Nanobody substitutions against a DUF3037 domain-containing protein

The binder covered a surface formed by an exposed strand, a neighbouring helix and the loop following that helix on the target, a DUF3037 domain-containing protein from Intrasporangiaceae. The structures here were all modelled, so every effect on binding is a prediction rather than a measurement.

Target sequence: MTTLSHPYQYVVIRCVPRVDRGEFVNVAVVLHSQSADVLAIEAHVDEARLRCLHTNVDVDGVRAGLSTLADICAGRQGAGLPVLPTAGKRFGWISAPRSTVLQPGPLHGGVCSDPLVALTELTDAMVR

Starting nanobody (VHH): QVQLQESGGGLVQAGGSLRLSCAASGSNFRIKFMDWDRQAPGKQRELVATIDSGGNTNYADSVKGRFTISRDNAKNTVYLQMNSLKPEDTAVYYCNALVITDDDTLAHYWGQGTQVTVSS

Residues are numbered sequentially along each chain, not by an antibody scheme. In the starting model, the binder's CDR3 loop ran along target residues Ala40 to Val45, with binder Leu106 against target Ala43 and Leu66. Binder Asp104 formed a salt bridge with target Arg63. From CDR1, Phe33 rested on target Ala74 and Arg76, and Asp35 paired with that same arginine. Each variant was built on, and compared with, the best design so far, called the parent sequence.

Variant 1. Serine in place of Ile51 and aspartate in place of His108 rendered the binder far less potent in the prediction. Binder His108 had lain against target Ala40 and Ile41, whereas aspartate only grazed Ile41. A short, charged side chain may have suited this nonpolar patch poorly. Ser51 lost a faint contact with target Arg76, and binder Phe33 came away from target Ala74.

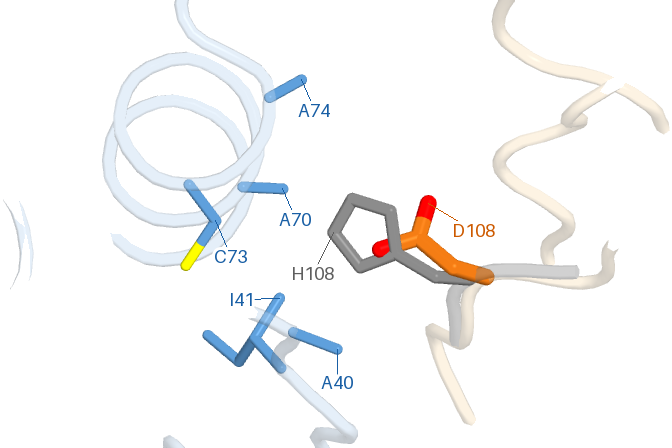
Aspartate in place of His108 near target Ala40 and Ile41, with the old side chain gray, the new one orange and target residues blue. Dashes in these pictures mark polar contacts in a single prediction; the text follows the consensus of the predictions, so the two can differ.

Variant 2. All told, the variant with leucine in place of Lys32, aspartate in place of Gly54 and tryptophan in place of Leu106 was predicted to bind more weakly. Trp106 kept the backbone hydrogen bond to target Ala43 and also reached Ser67, but the binder shifted, perhaps to accommodate the larger ring. Asp54 gained a salt bridge to target Arg76, while binder Asp35 and Phe33 lost their hold on it. Leu32 only brushed target Ala70.

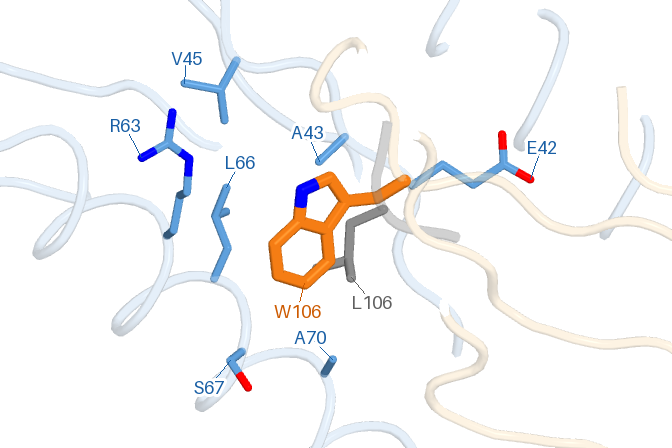
Tryptophan in place of Leu106, with target Ala43, Leu66, Ser67 and Ala70.

Variant 3. The binder bearing glutamine in place of Asp35, serine in place of Asp52 and serine in place of Thr105 fell far below the parent sequence in predicted binding. Neutral Gln35 could not keep the salt bridge to target Arg76, a plausible cost. Ser105 hydrogen-bonded to target His44 and Arg128 but lacked threonine's contact with Glu42, and position 52 stayed marginal. Binder Asp104 lost its backbone bond to target Val45, although binder Lys32 gained a salt bridge to target Asp71.

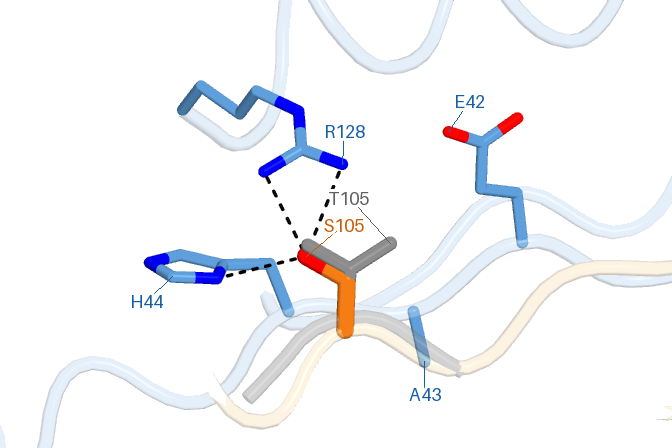
Serine in place of Thr105, with target Glu42, His44 and Arg128.

Variant 4. Introduced into the binder, serine in place of Thr50, histidine in place of Asp104 and proline in place of Thr105 gave a severely compromised predicted affinity. The model found no reliable placement for the binder. Histidine removed the negative charge facing target Arg63, and proline removed the hydroxyl beside target His44 while constraining the backbone. Either could have disturbed CDR3's pairing with the strand; Thr50 had only skimmed target Arg76.

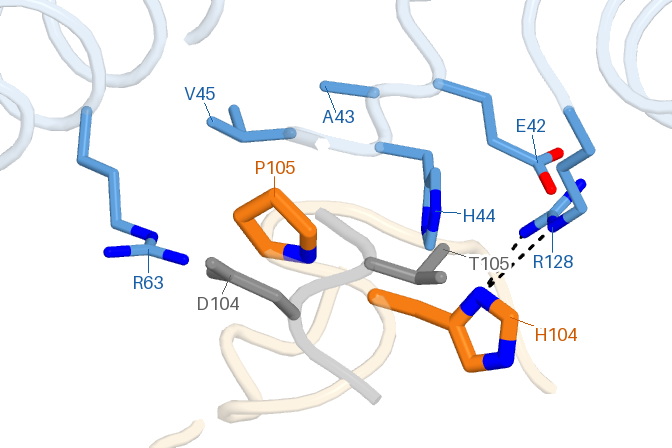
Proline in place of Thr105 and histidine in place of Asp104, with target Glu42, His44, Val45 and Arg63.

Variant 5. Histidine in place of Phe33, isoleucine in place of Thr50 and tyrosine in place of Leu106 rendered the binder much less potent in the model. Its position became uncertain, so the new contacts could not be read. Both Phe33, against target Ala74 and Arg76, and Leu106, against target Ala43 and Leu66, had given way to more polar rings, which may have fitted those surfaces less well.

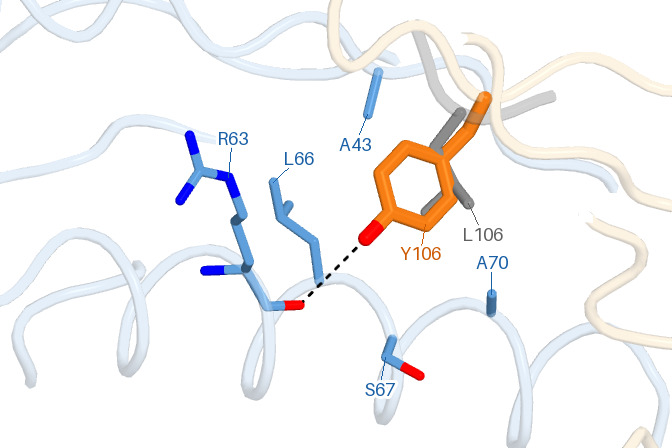
Tyrosine in place of Leu106, with target Ala43, Leu66 and Ala70.

Variant 6. Overall, the variant with leucine in place of Ile51, glycine in place of Leu106 and isoleucine in place of His108 was expected to bind far more weakly. No dependable complex emerged. Glycine left no side chain to cover target Ala43 and Leu66 and probably loosened the loop. Branched Ile108 also changed the shape presented to target Ala40 and Ile41, and the effects could not be separated.

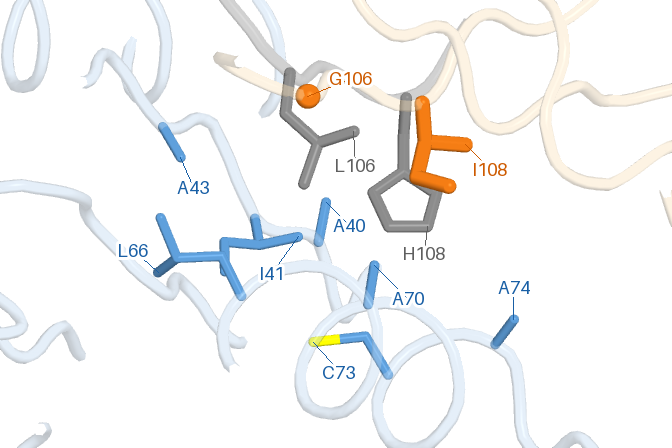
Glycine in place of Leu106 and isoleucine in place of His108, laid onto the parent's pose beside target Ala40, Ile41, Ala43 and Leu66.

Variant 7. The binder bearing glutamate in place of Asp52, valine in place of Asp104 and tyrosine in place of Ala107 greatly underperformed the parent sequence in the prediction. It did not dock convincingly. Valine could not replace aspartate's salt bridge to target Arg63, and tyrosine added bulk where a small alanine had met target Glu42. Asp52 had been peripheral, making it a less obvious cause.

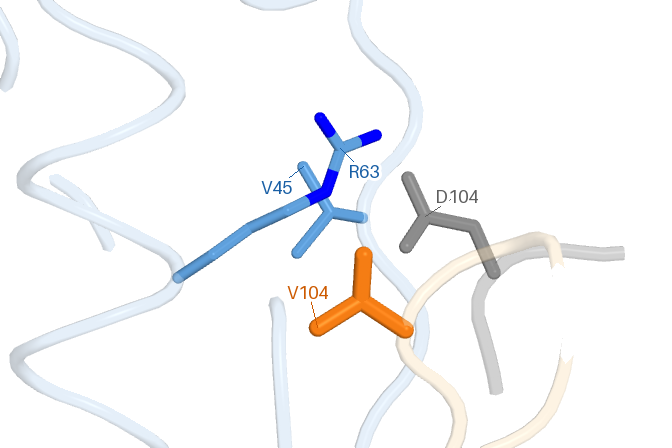
Valine in place of Asp104, with target Val45 and Arg63.

Variant 8. Together, tryptophan in place of Asp52, tyrosine in place of Asn58 and proline in place of Leu98 sharply reduced the computed affinity. The binding geometry was unresolved. The aromatic rings replaced residues that had only brushed target Arg76 and Gln77, and may have crowded that loop. Leu98 had touched target Ala70, and proline there could have distorted the base of CDR3.

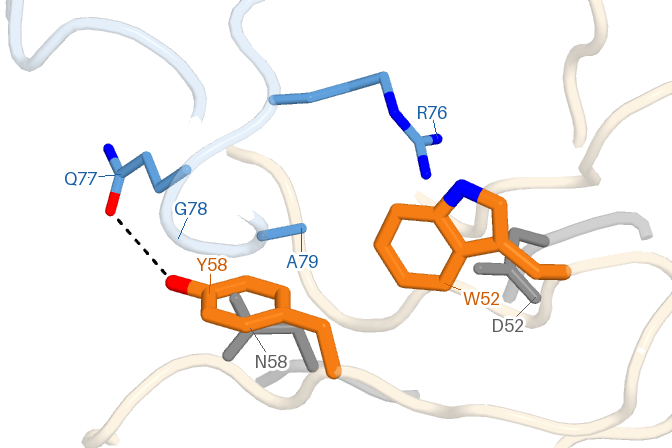
Tryptophan in place of Asp52 and tyrosine in place of Asn58, with target Arg76, Gln77, Gly78 and Ala79.

Variant 9. Asparagine in place of Phe33, lysine in place of Asp52 and asparagine in place of Asp103 left the binder far less potent, as modelled. No trustworthy arrangement was found. The ring covering target Ala74 and Arg76 was gone, and Lys52 put a positive charge near that arginine, both plausible penalties. Asp103 had bonded to target His44 through its backbone, which asparagine could in principle still do.

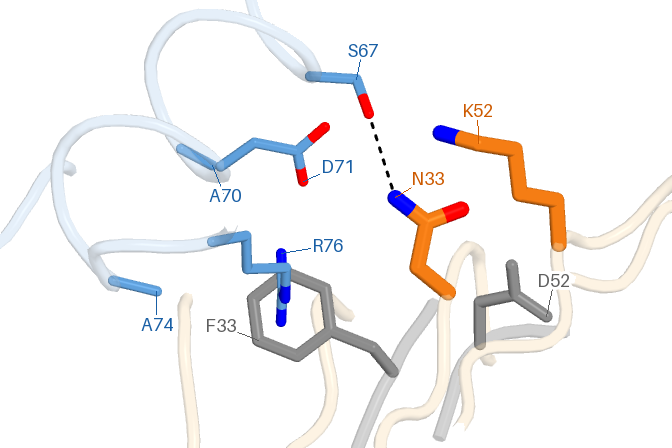
Asparagine in place of Phe33 and lysine in place of Asp52, with target Asp71, Ala74 and Arg76.

Variant 10. All told, the variant with threonine in place of Ile51 and arginine in place of Ala107 was predicted to bind more strongly. Arg107 kept alanine's contact with target Glu42 and added a salt bridge to it, apparently outweighing the nearby like charge of target Arg128. Thr51 remained marginal, so arginine was the likelier contributor. Binder Gln39 gained a hydrogen bond to target Asp37, while binder Thr105 slipped off Glu42. This variant became the parent sequence.

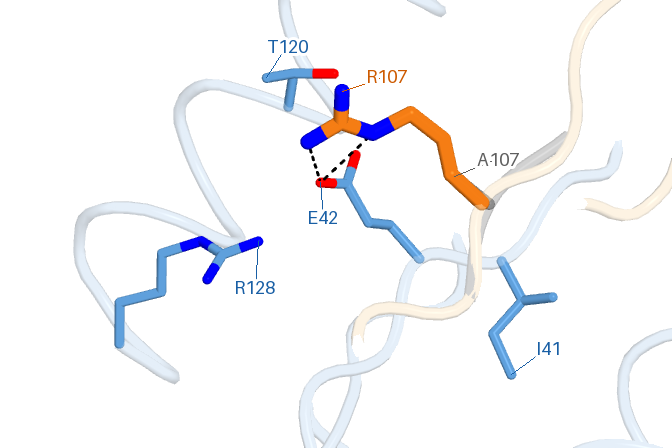
Arginine in place of Ala107, with target Glu42, Thr120 and Arg128.

Variant 11. The binder bearing isoleucine in place of Thr51, leucine in place of Val99 and asparagine in place of His108 underperformed the parent sequence in predicted binding. Neither Ile51 nor Leu99 made lasting contact with the target. His108 had sat only loosely near target Ile41 and Ala74 in this parent, and Asn108 was similarly loose near Ala40 and Ile41. Binder Gln39 lost its bond to target Asp37, but the contacts otherwise explained little.

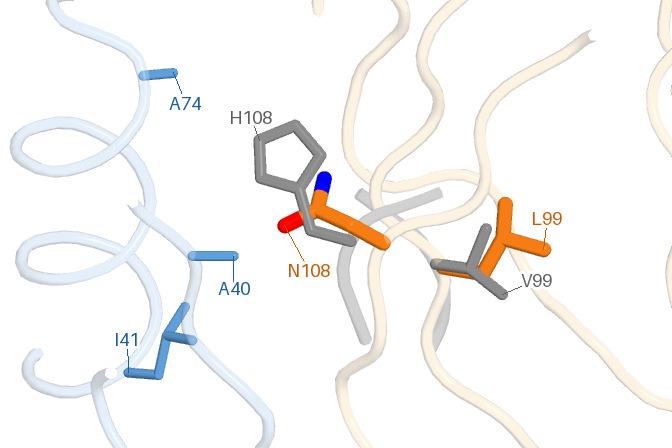
Asparagine in place of His108 and leucine in place of Val99, with target Ala40, Ile41 and Ala74.

Variant 12. Introduced into the binder, glutamate in place of Asp52, glutamate in place of Asn58 and aspartate in place of Leu106 gave a much poorer predicted affinity. The model could not seat the binder with confidence. Positions 52 and 58 had lain at the fringe, but Asp106 brought a charge to the nonpolar site at target Ala43 and Leu66, where shedding its water would probably be costly.

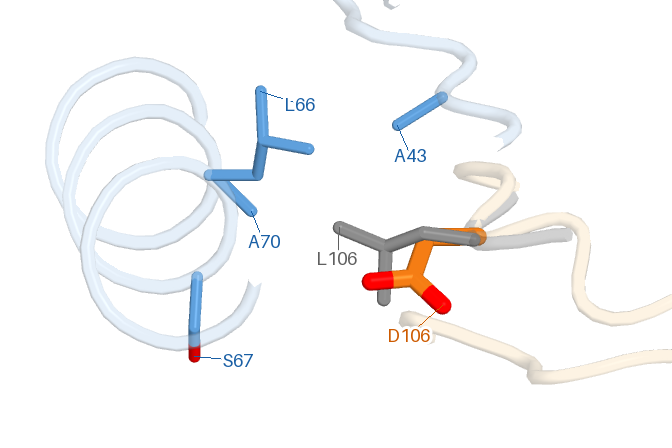
Aspartate in place of Leu106, with target Ala43, Leu66 and Ala70.

Variant 13. Tyrosine in place of Asn58, isoleucine in place of Asp103 and valine in place of Leu106 made the binder far less potent in the prediction. Its placement was again unreliable. Isoleucine removed the salt bridge that Asp103 made with target Arg128 in this parent. Valine, though hydrophobic, is shorter than leucine and may have fallen short of target Leu66.

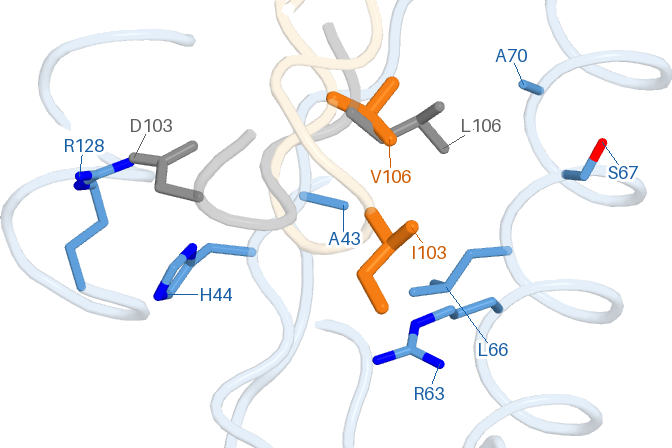
Valine in place of Leu106 and isoleucine in place of Asp103, with target Ala43, His44, Leu66 and Arg128.

Variant 14. On balance, the variant with serine in place of Lys32 and tyrosine in place of Arg107 was expected to bind more weakly. Tyr107 still lay against target Glu42 and hydrogen-bonded to Arg128, but the salt bridge was gone, suggesting that charge mattered here beyond bulk. Ser32 lost a light touch on target Ser67. Binder Phe33 and His108 gained contacts with the target helix, while binder Gln39 lost its bond to target Asp37.

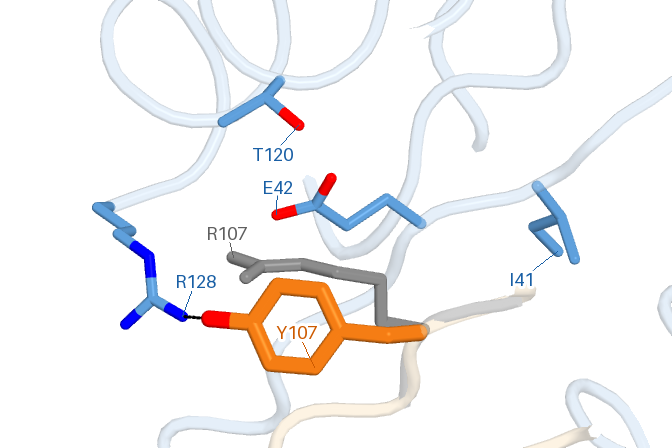
Tyrosine in place of Arg107, with target Glu42, Thr120 and Arg128.

Variant 15. The binder bearing aspartate in place of Gly54, alanine in place of Leu98 and asparagine in place of His108 outperformed the parent sequence in the prediction. Asn108 settled against target Ala40 and hydrogen-bonded to the Ile41 backbone through both main chain and side chain. It had not done so in variant 11, so the smaller Ala98, now hardly touching target Ala70, may have allowed a closer approach. Binder Lys32 engaged target Ser67 and Asp71, whereas Asp54 made no stable contact. All three substitutions were carried forward.

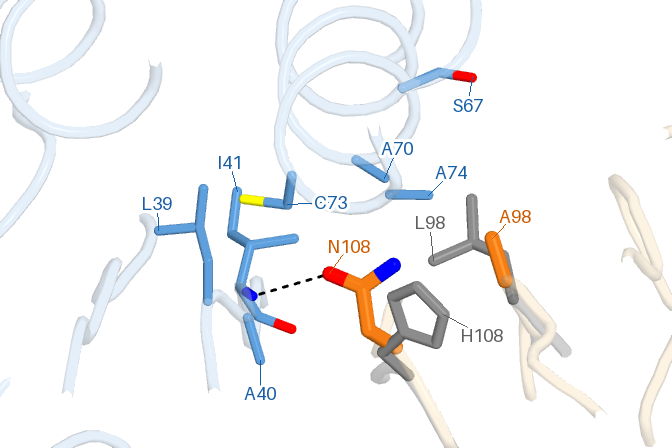
Asparagine in place of His108 and alanine in place of Leu98, with target Ala40, Ile41 and Ala70.

Variant 16. In combination, leucine in place of Phe33, proline in place of Asp104 and isoleucine in place of Arg107 severely compromised the modelled affinity. No credible docking resulted. In this parent, Phe33 had spanned target Ala70, Asp71, Ala74 and Arg76, a broad patch for leucine to cover. The other substitutions removed the charges paired with target Arg63 and Glu42, so no single cause stood out.

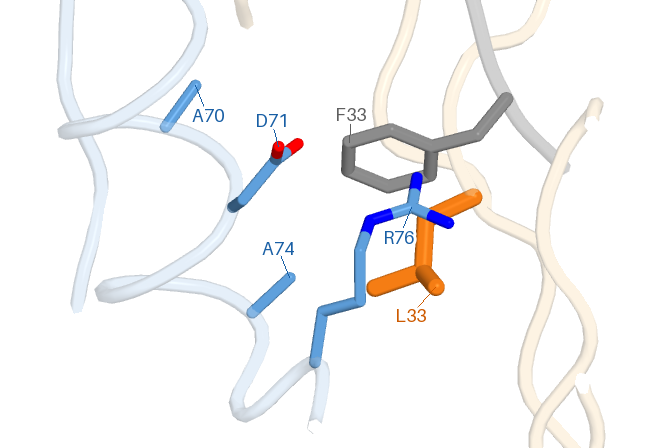
Leucine in place of Phe33, with target Ala70, Asp71, Ala74 and Arg76.

Variant 17. Tyrosine in place of Asp104 and aspartate in place of Arg107 rendered the binder much less potent, as computed. The model settled on no clear binding mode. Arg107 had paired with target Glu42 and hydrogen-bonded to Thr120 and the Leu116 backbone; aspartate was too short to match that reach and would probably repel Glu42. Tyr104 also gave up the salt bridge to target Arg63.

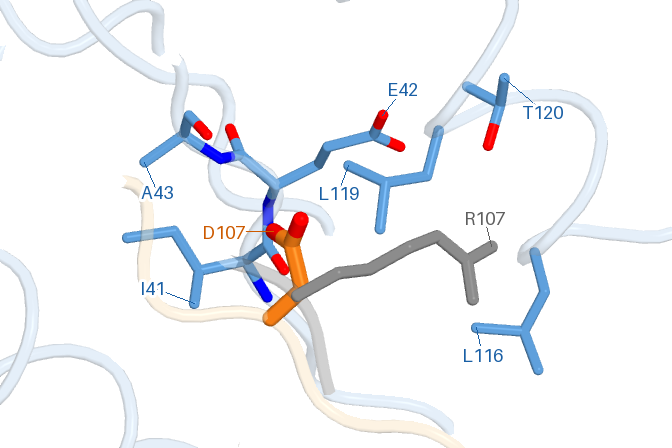
Aspartate in place of Arg107, laid onto the parent's pose beside target Glu42, Leu116 and Thr120.

Variant 18. All told, the variant with isoleucine in place of Thr51, leucine in place of Val99 and serine in place of Thr101 was predicted to bind more strongly. The contacts did not explain this: position 51 still only grazed target Arg76, the other two made no lasting contact, and binder Asp104 lost its backbone bond to target Val45. Ile51 and Leu99 had also appeared in the weaker variant 11, so Ser101 or the changed background may have mattered. The substitutions were kept.

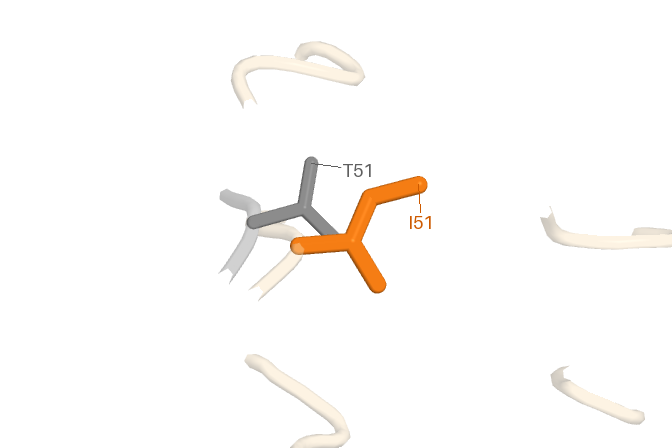
Isoleucine in place of Thr51, with no target residue close enough to be drawn.

Variant 18 was the best design overall, with a confidently modelled interface and far better predicted binding than the start. It carried Asp54, Ala98, Leu99, Ser101, Arg107 and Asn108, with position 51 restored to isoleucine.

Final sequence: QVQLQESGGGLVQAGGSLRLSCAASGSNFRIKFMDWDRQAPGKQRELVATIDSDGNTNYADSVKGRFTISRDNAKNTVYLQMNSLKPEDTAVYYCNAALISDDDTLRNYWGQGTQVTVSS

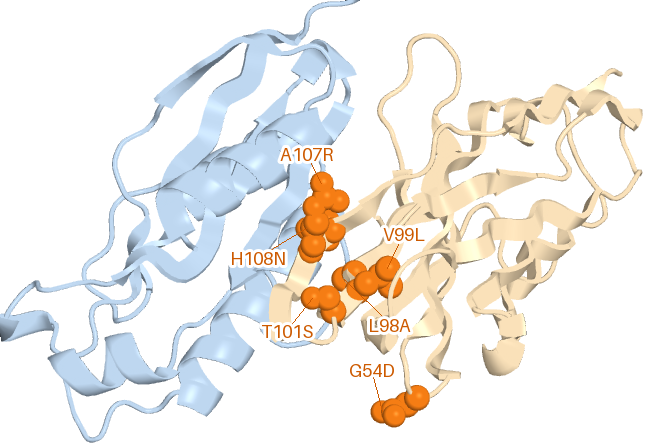
The final complex, with the target pale blue, the binder pale orange and side chains that differ from the start as orange spheres.

The predictions favored a CDR3 paired backbone to backbone with target Ile41 and Ala43. Along it, they favored an acid at binder position 104 for target Arg63, threonine at 105 for His44, leucine at 106 for Leu66, and a long, positive side chain at 107 for Glu42 and Thr120. Asparagine at 108 suited the target's Ile41 backbone when accompanied by Ala98 and Asp54. In CDR1, the favored residues were Lys32 for target Ser67 and Asp71, Phe33 for Ala74 and Arg76, and Asp35 for Arg76.

Substitutions never came singly, so these preferences remain inferences. The predictions argued against removing the binder's charges at 35, 104 or 107, replacing Phe33, putting proline in CDR3, placing an acid at 108, or making position 106 larger, smaller or charged.